The target is a phosphotransferase from Gammaproteobacteria.

Target sequence: MCLLEAVLAWDEQTIRCTTDSHRDPRNPLRSDERLSALHLCEYGAQAMAVHGGLLARLEHGGTAAPGMLAALREVEFAVERIDDIEGPLTVVAHKKIVGPTGWLYEFEVAAGARWLARGRVSVIRP

Starting nanobody, numbered sequentially rather than by an antibody scheme: QVQLVESGGGLVQAGGSLRLSCAASGSLENVLILGWYRQAPGKQRELVAAISSQGKLKYADSVKGRFTLSRDNAKNTVYLQMNSLKPEDTAVYYCNVIRFSSYWGQGTQVTVSS

All structures and binding outcomes here are computed predictions, and none comes from an assay.

## Variant 1: I33A+K58E+F100H

Binder Ile33, in CDR1, packs against target Trp10, Leu54, Arg57 and Leu58. In CDR2, Lys58 grazes target Leu58 and Glu59, while Phe100 in CDR3 covers target Cys2, Leu4, Glu5, Ala6, Val7 and Val50. Against the starting design, the first incumbent, the prediction comes back far worse. No reliable pose emerges. Lost hydrophobic contact and an acid near target Glu59 are both plausible causes.

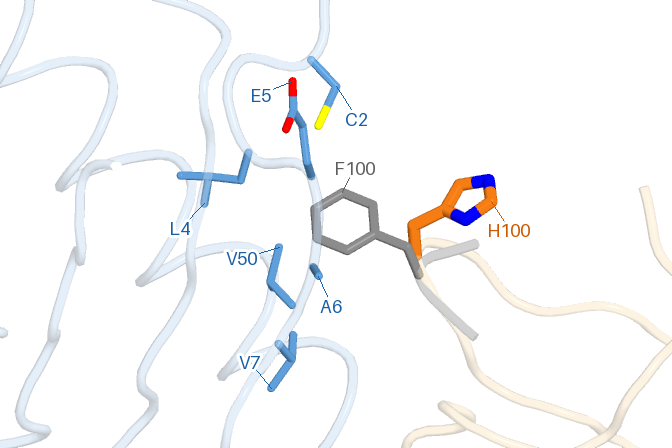
F100H, laid onto the earlier pose near target Cys2, Leu4, Val7 and Val50, with the old side chain gray, the new one orange and target residues blue. The close-ups each come from a single predicted structure, whose polar contacts are dashed; the text counts only contacts that most of the models share.

## Variant 2: L32G+S53R

Binder Leu32 (CDR1) rests on target Val7 and Leu54, and Ser53 (CDR2) hydrogen-bonds to target Trp10. L32G+S53R yields a binder predicted to grip far less firmly than the incumbent. Its placement is uncertain. Glycine may leave a hollow and loosen CDR1, though arginine could also contribute.

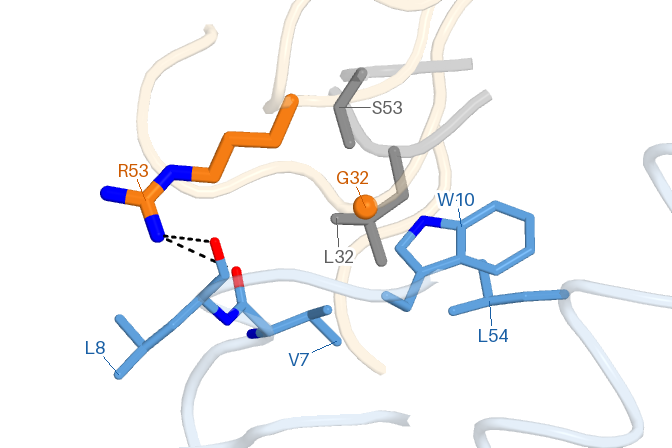
L32G and S53R with target Val7, Leu8, Trp10 and Leu54.

## Variant 3: I33T+S52N

Binder Ile33 lies between target Trp10 and the helix carrying Leu54 and Leu58, and Ser52 (CDR2) touches the same tryptophan. In the model, I33T+S52N strongly disfavors complex formation. No dependable structure results. Threonine keeps isoleucine's branching but is smaller and polar, probably a poor match for this greasy patch, and asparagine may crowd the ring.

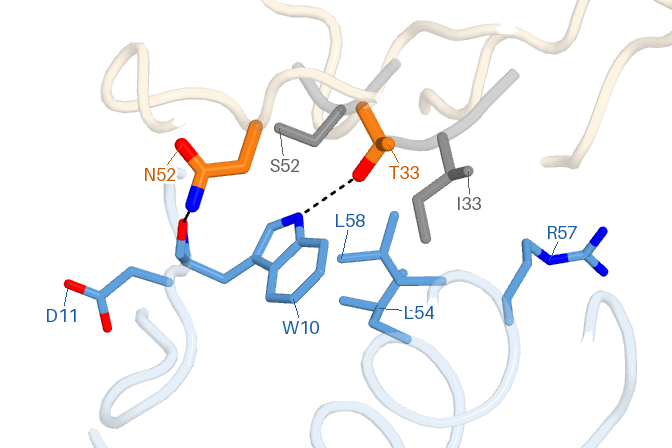
I33T and S52N with target Trp10, Leu54, Arg57 and Leu58.

## Variant 4: L32F+I98S+S102R

Binder Leu32 contacts target Val7 and Leu54. In CDR3, Ile98 leans on target Leu54 and Arg57, and Ser102 hydrogen-bonds to that arginine. With these swaps, the nanobody is expected to bind much less strongly. The pose is unresolved. Plausibly, Ser98 gives up packing and Arg102 repels target Arg57, while the effect of the bulkier Phe32 cannot be separated.

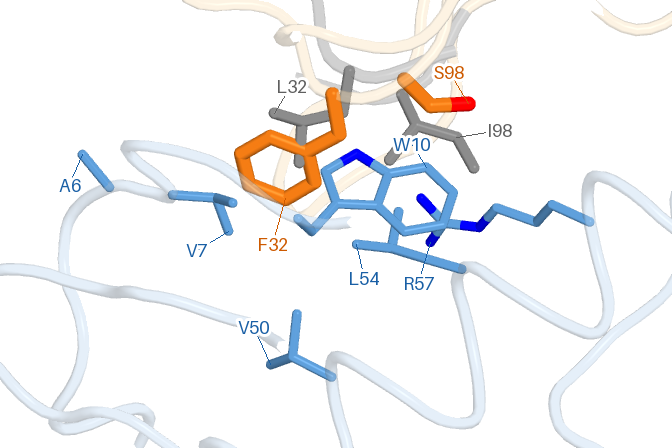
L32F and I98S with target Val7, Trp10, Leu54 and Arg57.

## Variant 5: S53N+K58R

Binder Ser53 hydrogen-bonds to target Trp10, and Lys58 only brushes target Leu58 and Glu59. The binder bearing S53N+K58R is predicted to engage about as tightly as the incumbent. Asn53 retains the hydrogen bond and Arg58 settles against target Leu58. Both swaps preserve the side chain's character, which may explain the tie. Neither is kept.

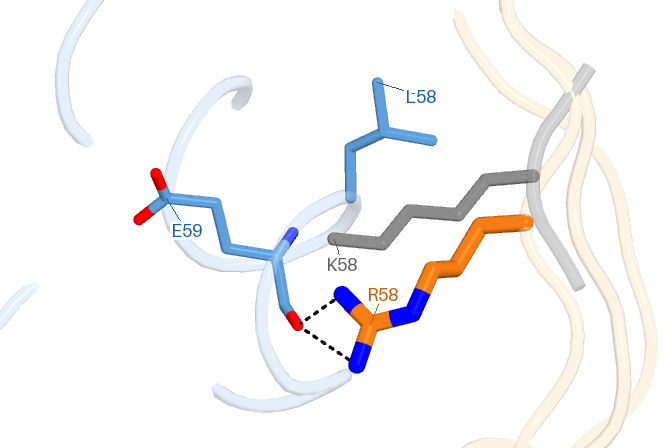
K58R with target Leu58 and Glu59.

## Variant 6: L32I+I33Y+F100I

Binder Leu32 and Ile33 together cover target Val7, Trp10 and the helix around Leu54, while Phe100 lies on the target's N-terminal stretch. There is reason to expect that these swaps make binding far weaker. The model finds no convincing arrangement. All the new side chains offer nonpolar surface, so shape is the likelier problem, perhaps the large ring at 33.

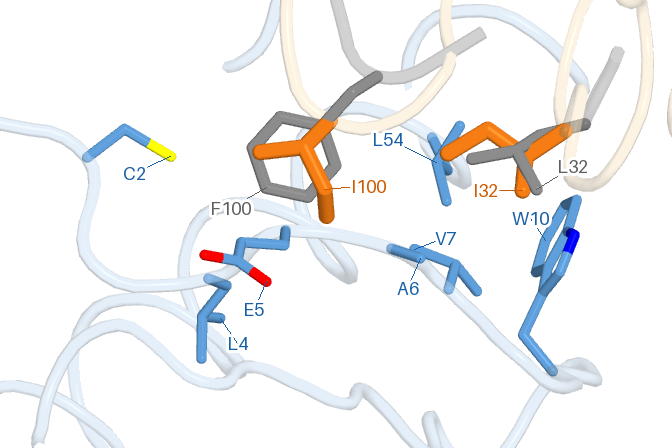
F100I and L32I with target Cys2, Leu4, Val7, Trp10 and Leu54.

## Variant 7: F100V+S102W

Binder Phe100 spans the target's N-terminal residues and Val50, and Ser102 hydrogen-bonds to target Arg57. Relative to the incumbent, still the starting design, the computed result is far worse. There is no trustworthy pose. Valine has less reach than phenylalanine, and tryptophan replaces a small polar partner for the arginine with bulk, so the combination may weaken both CDR3 footholds.

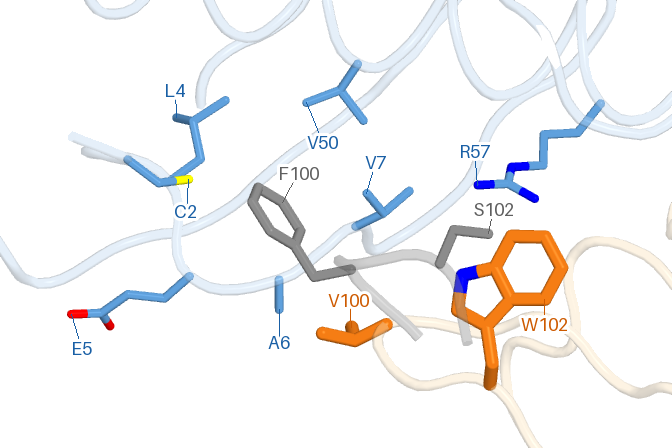
F100V and S102W with target Cys2, Leu4, Val7, Val50 and Arg57.

## Variant 8: L32N+S52V+S53R

Binder Leu32 touches target Val7 and Leu54, while Ser52 and Ser53 meet target Trp10. This trio yields a binder modelled to grip about as firmly as the incumbent, which stays.

Asn32 trades target Leu54 for packing and a hydrogen bond at Trp10, Val52 adds contact with target Leu58, and Arg53 hydrogen-bonds to the backbone of target Val7 and Leu8. Gains and losses seem to cancel. Since Arg53 can be accommodated, Gly32 becomes the stronger suspect in variant 2.

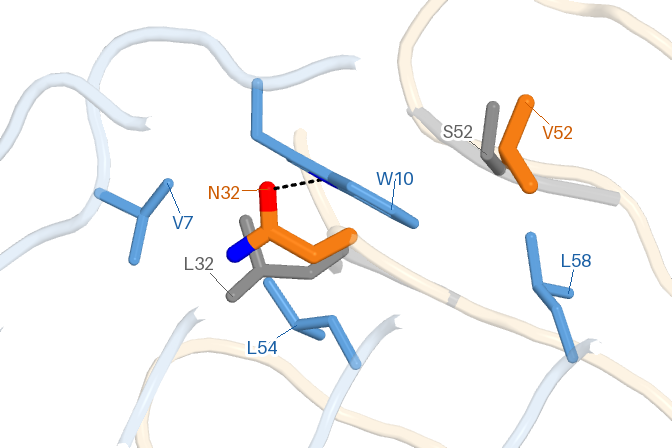
L32N and S52V with target Val7, Trp10, Leu54 and Leu58.

## Variant 9: N96D+I98K

In CDR3, binder Asn96 hydrogen-bonds to target Arg57, and Ile98 lies against target Leu54 and Arg57. By prediction, N96D+I98K disfavors complex formation. No clear binding mode appears. Aspartate could in principle pair with the arginine, but lysine puts a like charge beside it and may outweigh any benefit.

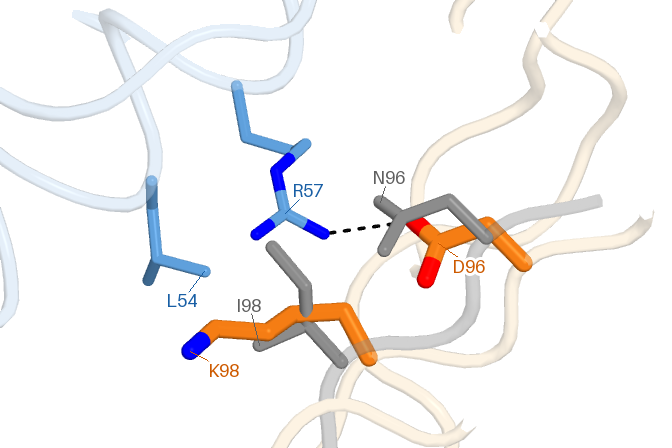
I98K and N96D with target Leu54 and Arg57.

## Variant 10: Q54N+R99L

Binder Gln54 (CDR2) skims target Trp10, and Arg99 (CDR3) has no lasting target contact. So edited, the nanobody is expected to bind about as strongly as before. Asn54 merely brushes target Trp10, Asp11 and Glu12, and Leu99 stays clear. Both positions appear peripheral in this pose, and the incumbent stands.

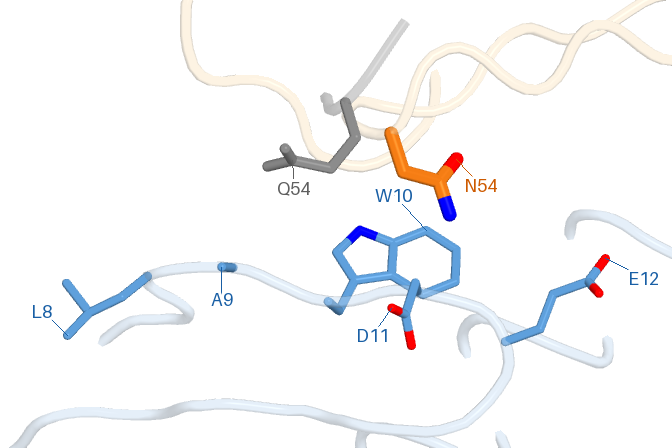
Q54N with target Trp10, Asp11 and Glu12.

## Variant 11: K58R+F100D

Binder Lys58 sits lightly by target Leu58 and Glu59, and Phe100 packs on the patch around target Leu4, Val7 and Val50. The binder bearing K58R+F100D is predicted to engage less tightly than the incumbent. Its pose cannot be trusted. K58R was tolerated in variant 5, so suspicion falls on losing the aromatic packing with nothing to compensate.

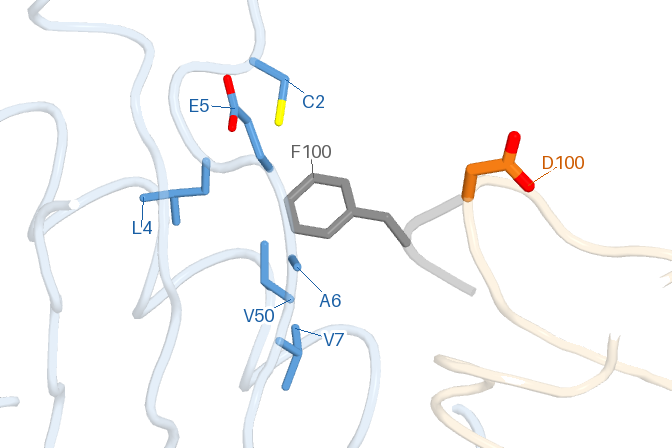
F100D with target Cys2, Leu4, Glu5, Val7 and Val50.

## Variant 12: F100D+S102D

Binder Phe100 occupies the same N-terminal target patch, and Ser102 hydrogen-bonds to target Arg57. The model gives reason to expect that F100D+S102D makes binding stronger, and this becomes the incumbent.

Asp100 holds no stable contact, but Asp102 forms a salt bridge with target Arg57, and the backbone of binder Leu32 gains a hydrogen bond to target Trp10. F100D also appeared in the weaker variant 11, so the charge pair is the likely benefit, apparently enough to make the aromatic ring dispensable.

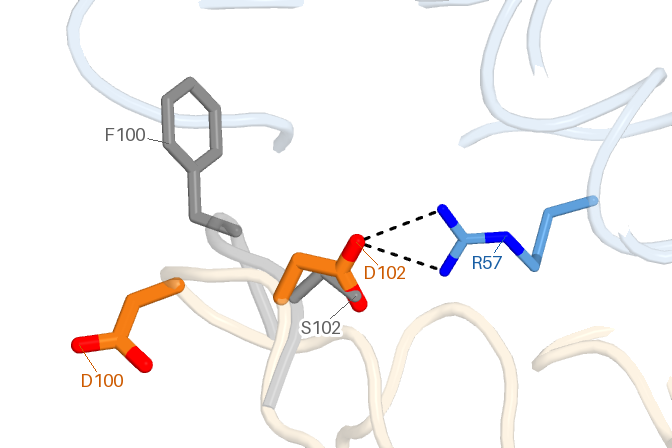
F100D and S102D with target Arg57, the old binder laid onto the new pose.

## Variant 13: S52V+S53E

In the new incumbent, binder Ser52 touches target Trp10 and Leu58, while Ser53 just reaches Trp10. Against that reference, the prediction is worse.

Val52 keeps the same partners and Glu53 packs on target Ala9 and Trp10. However, binder Leu47, Gln54 and Lys56 lose their packing on target His60, Asp11 and Glu12, respectively. Valine was tolerated in variant 8, so the added negative charge near the target's acidic Asp11 and Glu12 may be responsible.

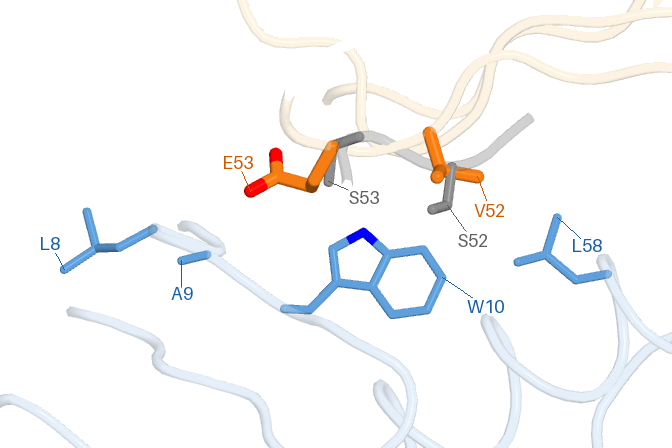
S52V and S53E with target Ala9, Trp10 and Leu58.

## Variant 14: I33L+D102V

Binder Ile33 nestles among target Trp10, Leu54, Arg57 and Leu58, and Asp102 pairs with Arg57. I33L+D102V yields a binder whose computed grip is far looser than the incumbent's. No credible complex emerges. Valine cannot make the salt bridge, a likely cause, although leucine's different branching may also fit poorly.

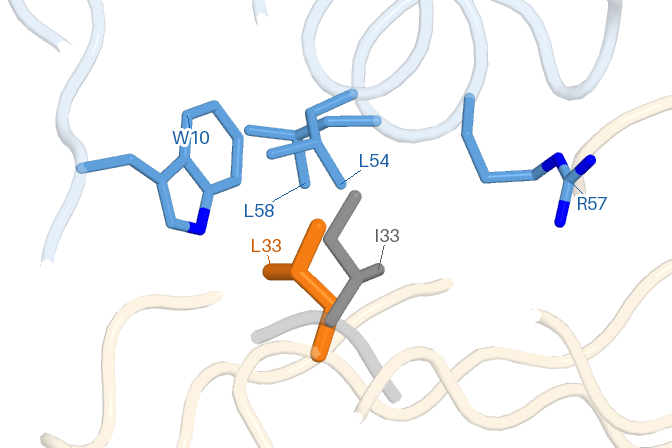
I33L, laid onto the earlier pose, with target Trp10, Leu54, Arg57 and Leu58.

## Variant 15: S52F+I98P

Binder Ser52 lies against target Trp10 and Leu58, and Ile98 against target Leu54 and Arg57. S52F+I98P likely disfavors complex formation, by a large computed margin.

The pose shifts, with Phe52 on target Trp10 and Asp11, and Pro98 on target Arg57 and Leu58. Binder Tyr37, Leu47 and Lys58 find new contacts, but Leu32 and Ile33 leave target Leu54, and the Leu32 backbone bond to target Trp10 disappears. A bulky ring or a stiffened CDR3 may be prying CDR1 from its seat.

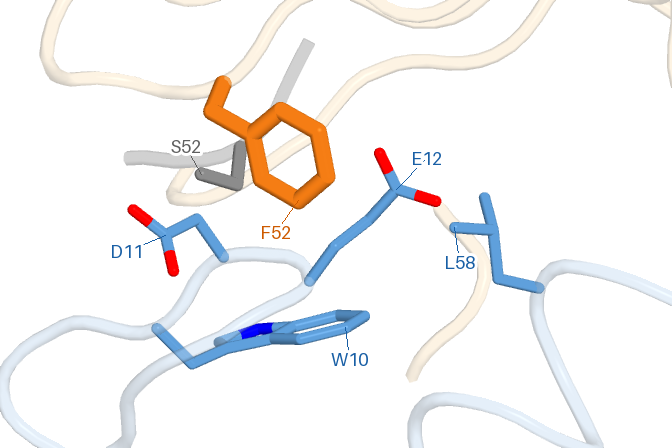
S52F with target Trp10, Asp11 and Leu58, the old binder laid onto the new pose.

## Variant 16: Q54A+K56V+D100R

In CDR2, binder Gln54 packs on target Asp11 and Lys56 makes a salt bridge with target Glu12. Asp100 has no persistent partner. With these swaps, the nanobody is predicted to bind more strongly, and it takes over as incumbent.

Ala54 still touches target Asp11, Val56 packs on target Leu58, and Arg100 grazes target Glu5. Binder Lys58 now forms salt bridges with target Glu12 and Glu59. Valine may add hydrophobic cover while Lys58 serves the acids, but no swap is tested alone.

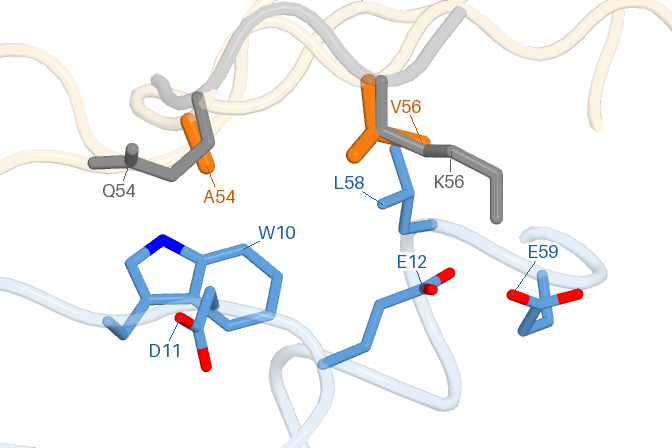
K56V and Q54A with target Asp11, Glu12, Leu58 and Glu59.

## Variant 17: A54G+K58R

Binder Ala54 touches target Asp11, and Lys58 bridges target Glu12 and Glu59 while resting on Leu58. The binder bearing A54G+K58R is modelled to engage far less tightly than the incumbent.

Gly54 only skims target Trp10. Arg58 keeps the leucine contact but loses the salt bridges, and binder Leu32 and Leu47 stop packing on target Trp10 and His60, respectively. Arginine may have been harmless in variant 5 because there were no such bridges to lose. Glycine could also loosen CDR2.

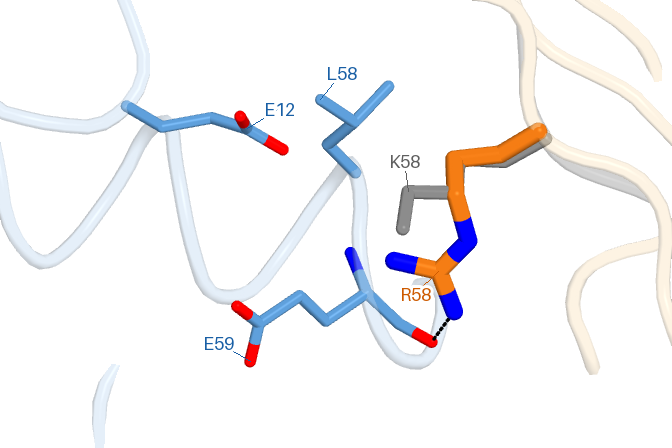
K58R with target Glu12, Leu58 and Glu59.

## Variant 18: K58R+I98L+S101G

Binder Lys58 pairs with target Glu12 and Glu59, Ile98 contacts target Leu54 and Arg57, and Ser101 (CDR3) has no regular partner. These swaps are expected to make binding much weaker. The pose is indeterminate. The result again suggests that arginine cannot replace this lysine, though a reshaped, more flexible CDR3 may contribute.

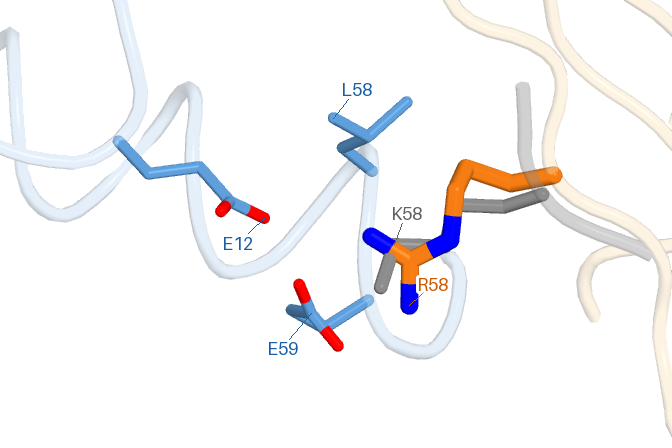
K58R, laid onto the earlier pose, with target Glu12, Leu58 and Glu59.

## Variant 19: N30D+S53M

Binder Asn30 (CDR1) makes no sustained target contact, and Ser53 hydrogen-bonds to target Trp10. Compared with the incumbent, the prediction is better, and both swaps are kept.

Met53 packs on target Ala9 and Trp10, as Glu53 did, but without the charge, which may explain the gain. Asp30 stays unengaged, so the contacts reveal no role for it. In the framework, binder Leu47 reaches target Gly61, and Tyr37 exchanges its packing and backbone bond at target Arg57 for a side-chain hydrogen bond. Binder Ile98 loses target Leu54.

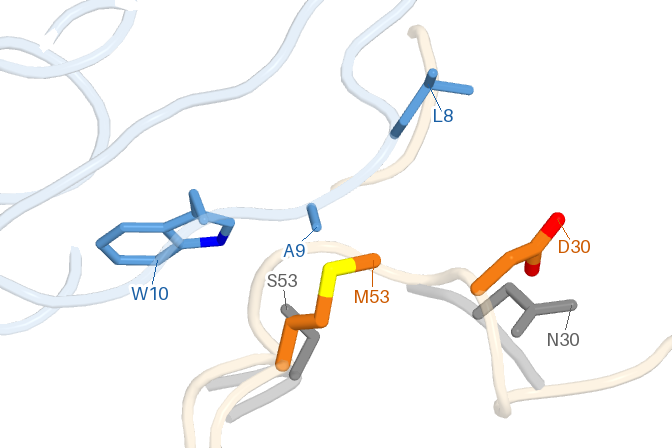
S53M and N30D with target Leu8, Ala9 and Trp10.

## What the target asks of a binder

The best design is variant 19, carrying N30D+S53M+Q54A+K56V+F100R+S102D relative to the start. It has a confidently modelled interface and is predicted to bind far better than the starting nanobody.

Final sequence: QVQLVESGGGLVQAGGSLRLSCAASGSLEDVLILGWYRQAPGKQRELVAAISMAGVLKYADSVKGRFTLSRDNAKNTVYLQMNSLKPEDTAVYYCNVIRRSDYWGQGTQVTVSS

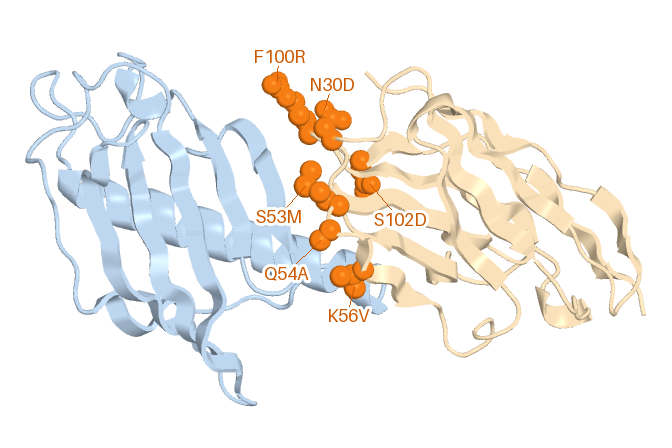
The final complex, with the target pale blue, the binder pale orange and side chains that differ from the start as orange spheres.

The predictions favor nonpolar cover over target Trp10, Leu54 and Leu58. Binder Ile33 is central, and every variant replacing it fares far worse, though always alongside other swaps. Around it sit Leu32, a small residue at 52, Met53, Ala54 and Val56, while framework Leu47 covers target His60 and Gly61.

They also favor matched charges. Target Arg57 takes a salt bridge from binder Asp102, hydrogen bonds from Tyr37 and Asn96, and packing from Ile98. Target Glu12 and Glu59 pair with a lysine at binder position 58. Position 100 can apparently do without its ring once Asp102 is present.

Within the limits of these combined swaps, the predictions argue against positive charge at binder positions 98 and 102, an acid at 53, large rings at 33 and 52, glycine at 32 and 54, and arginine at 58 once lysine's salt bridges have formed.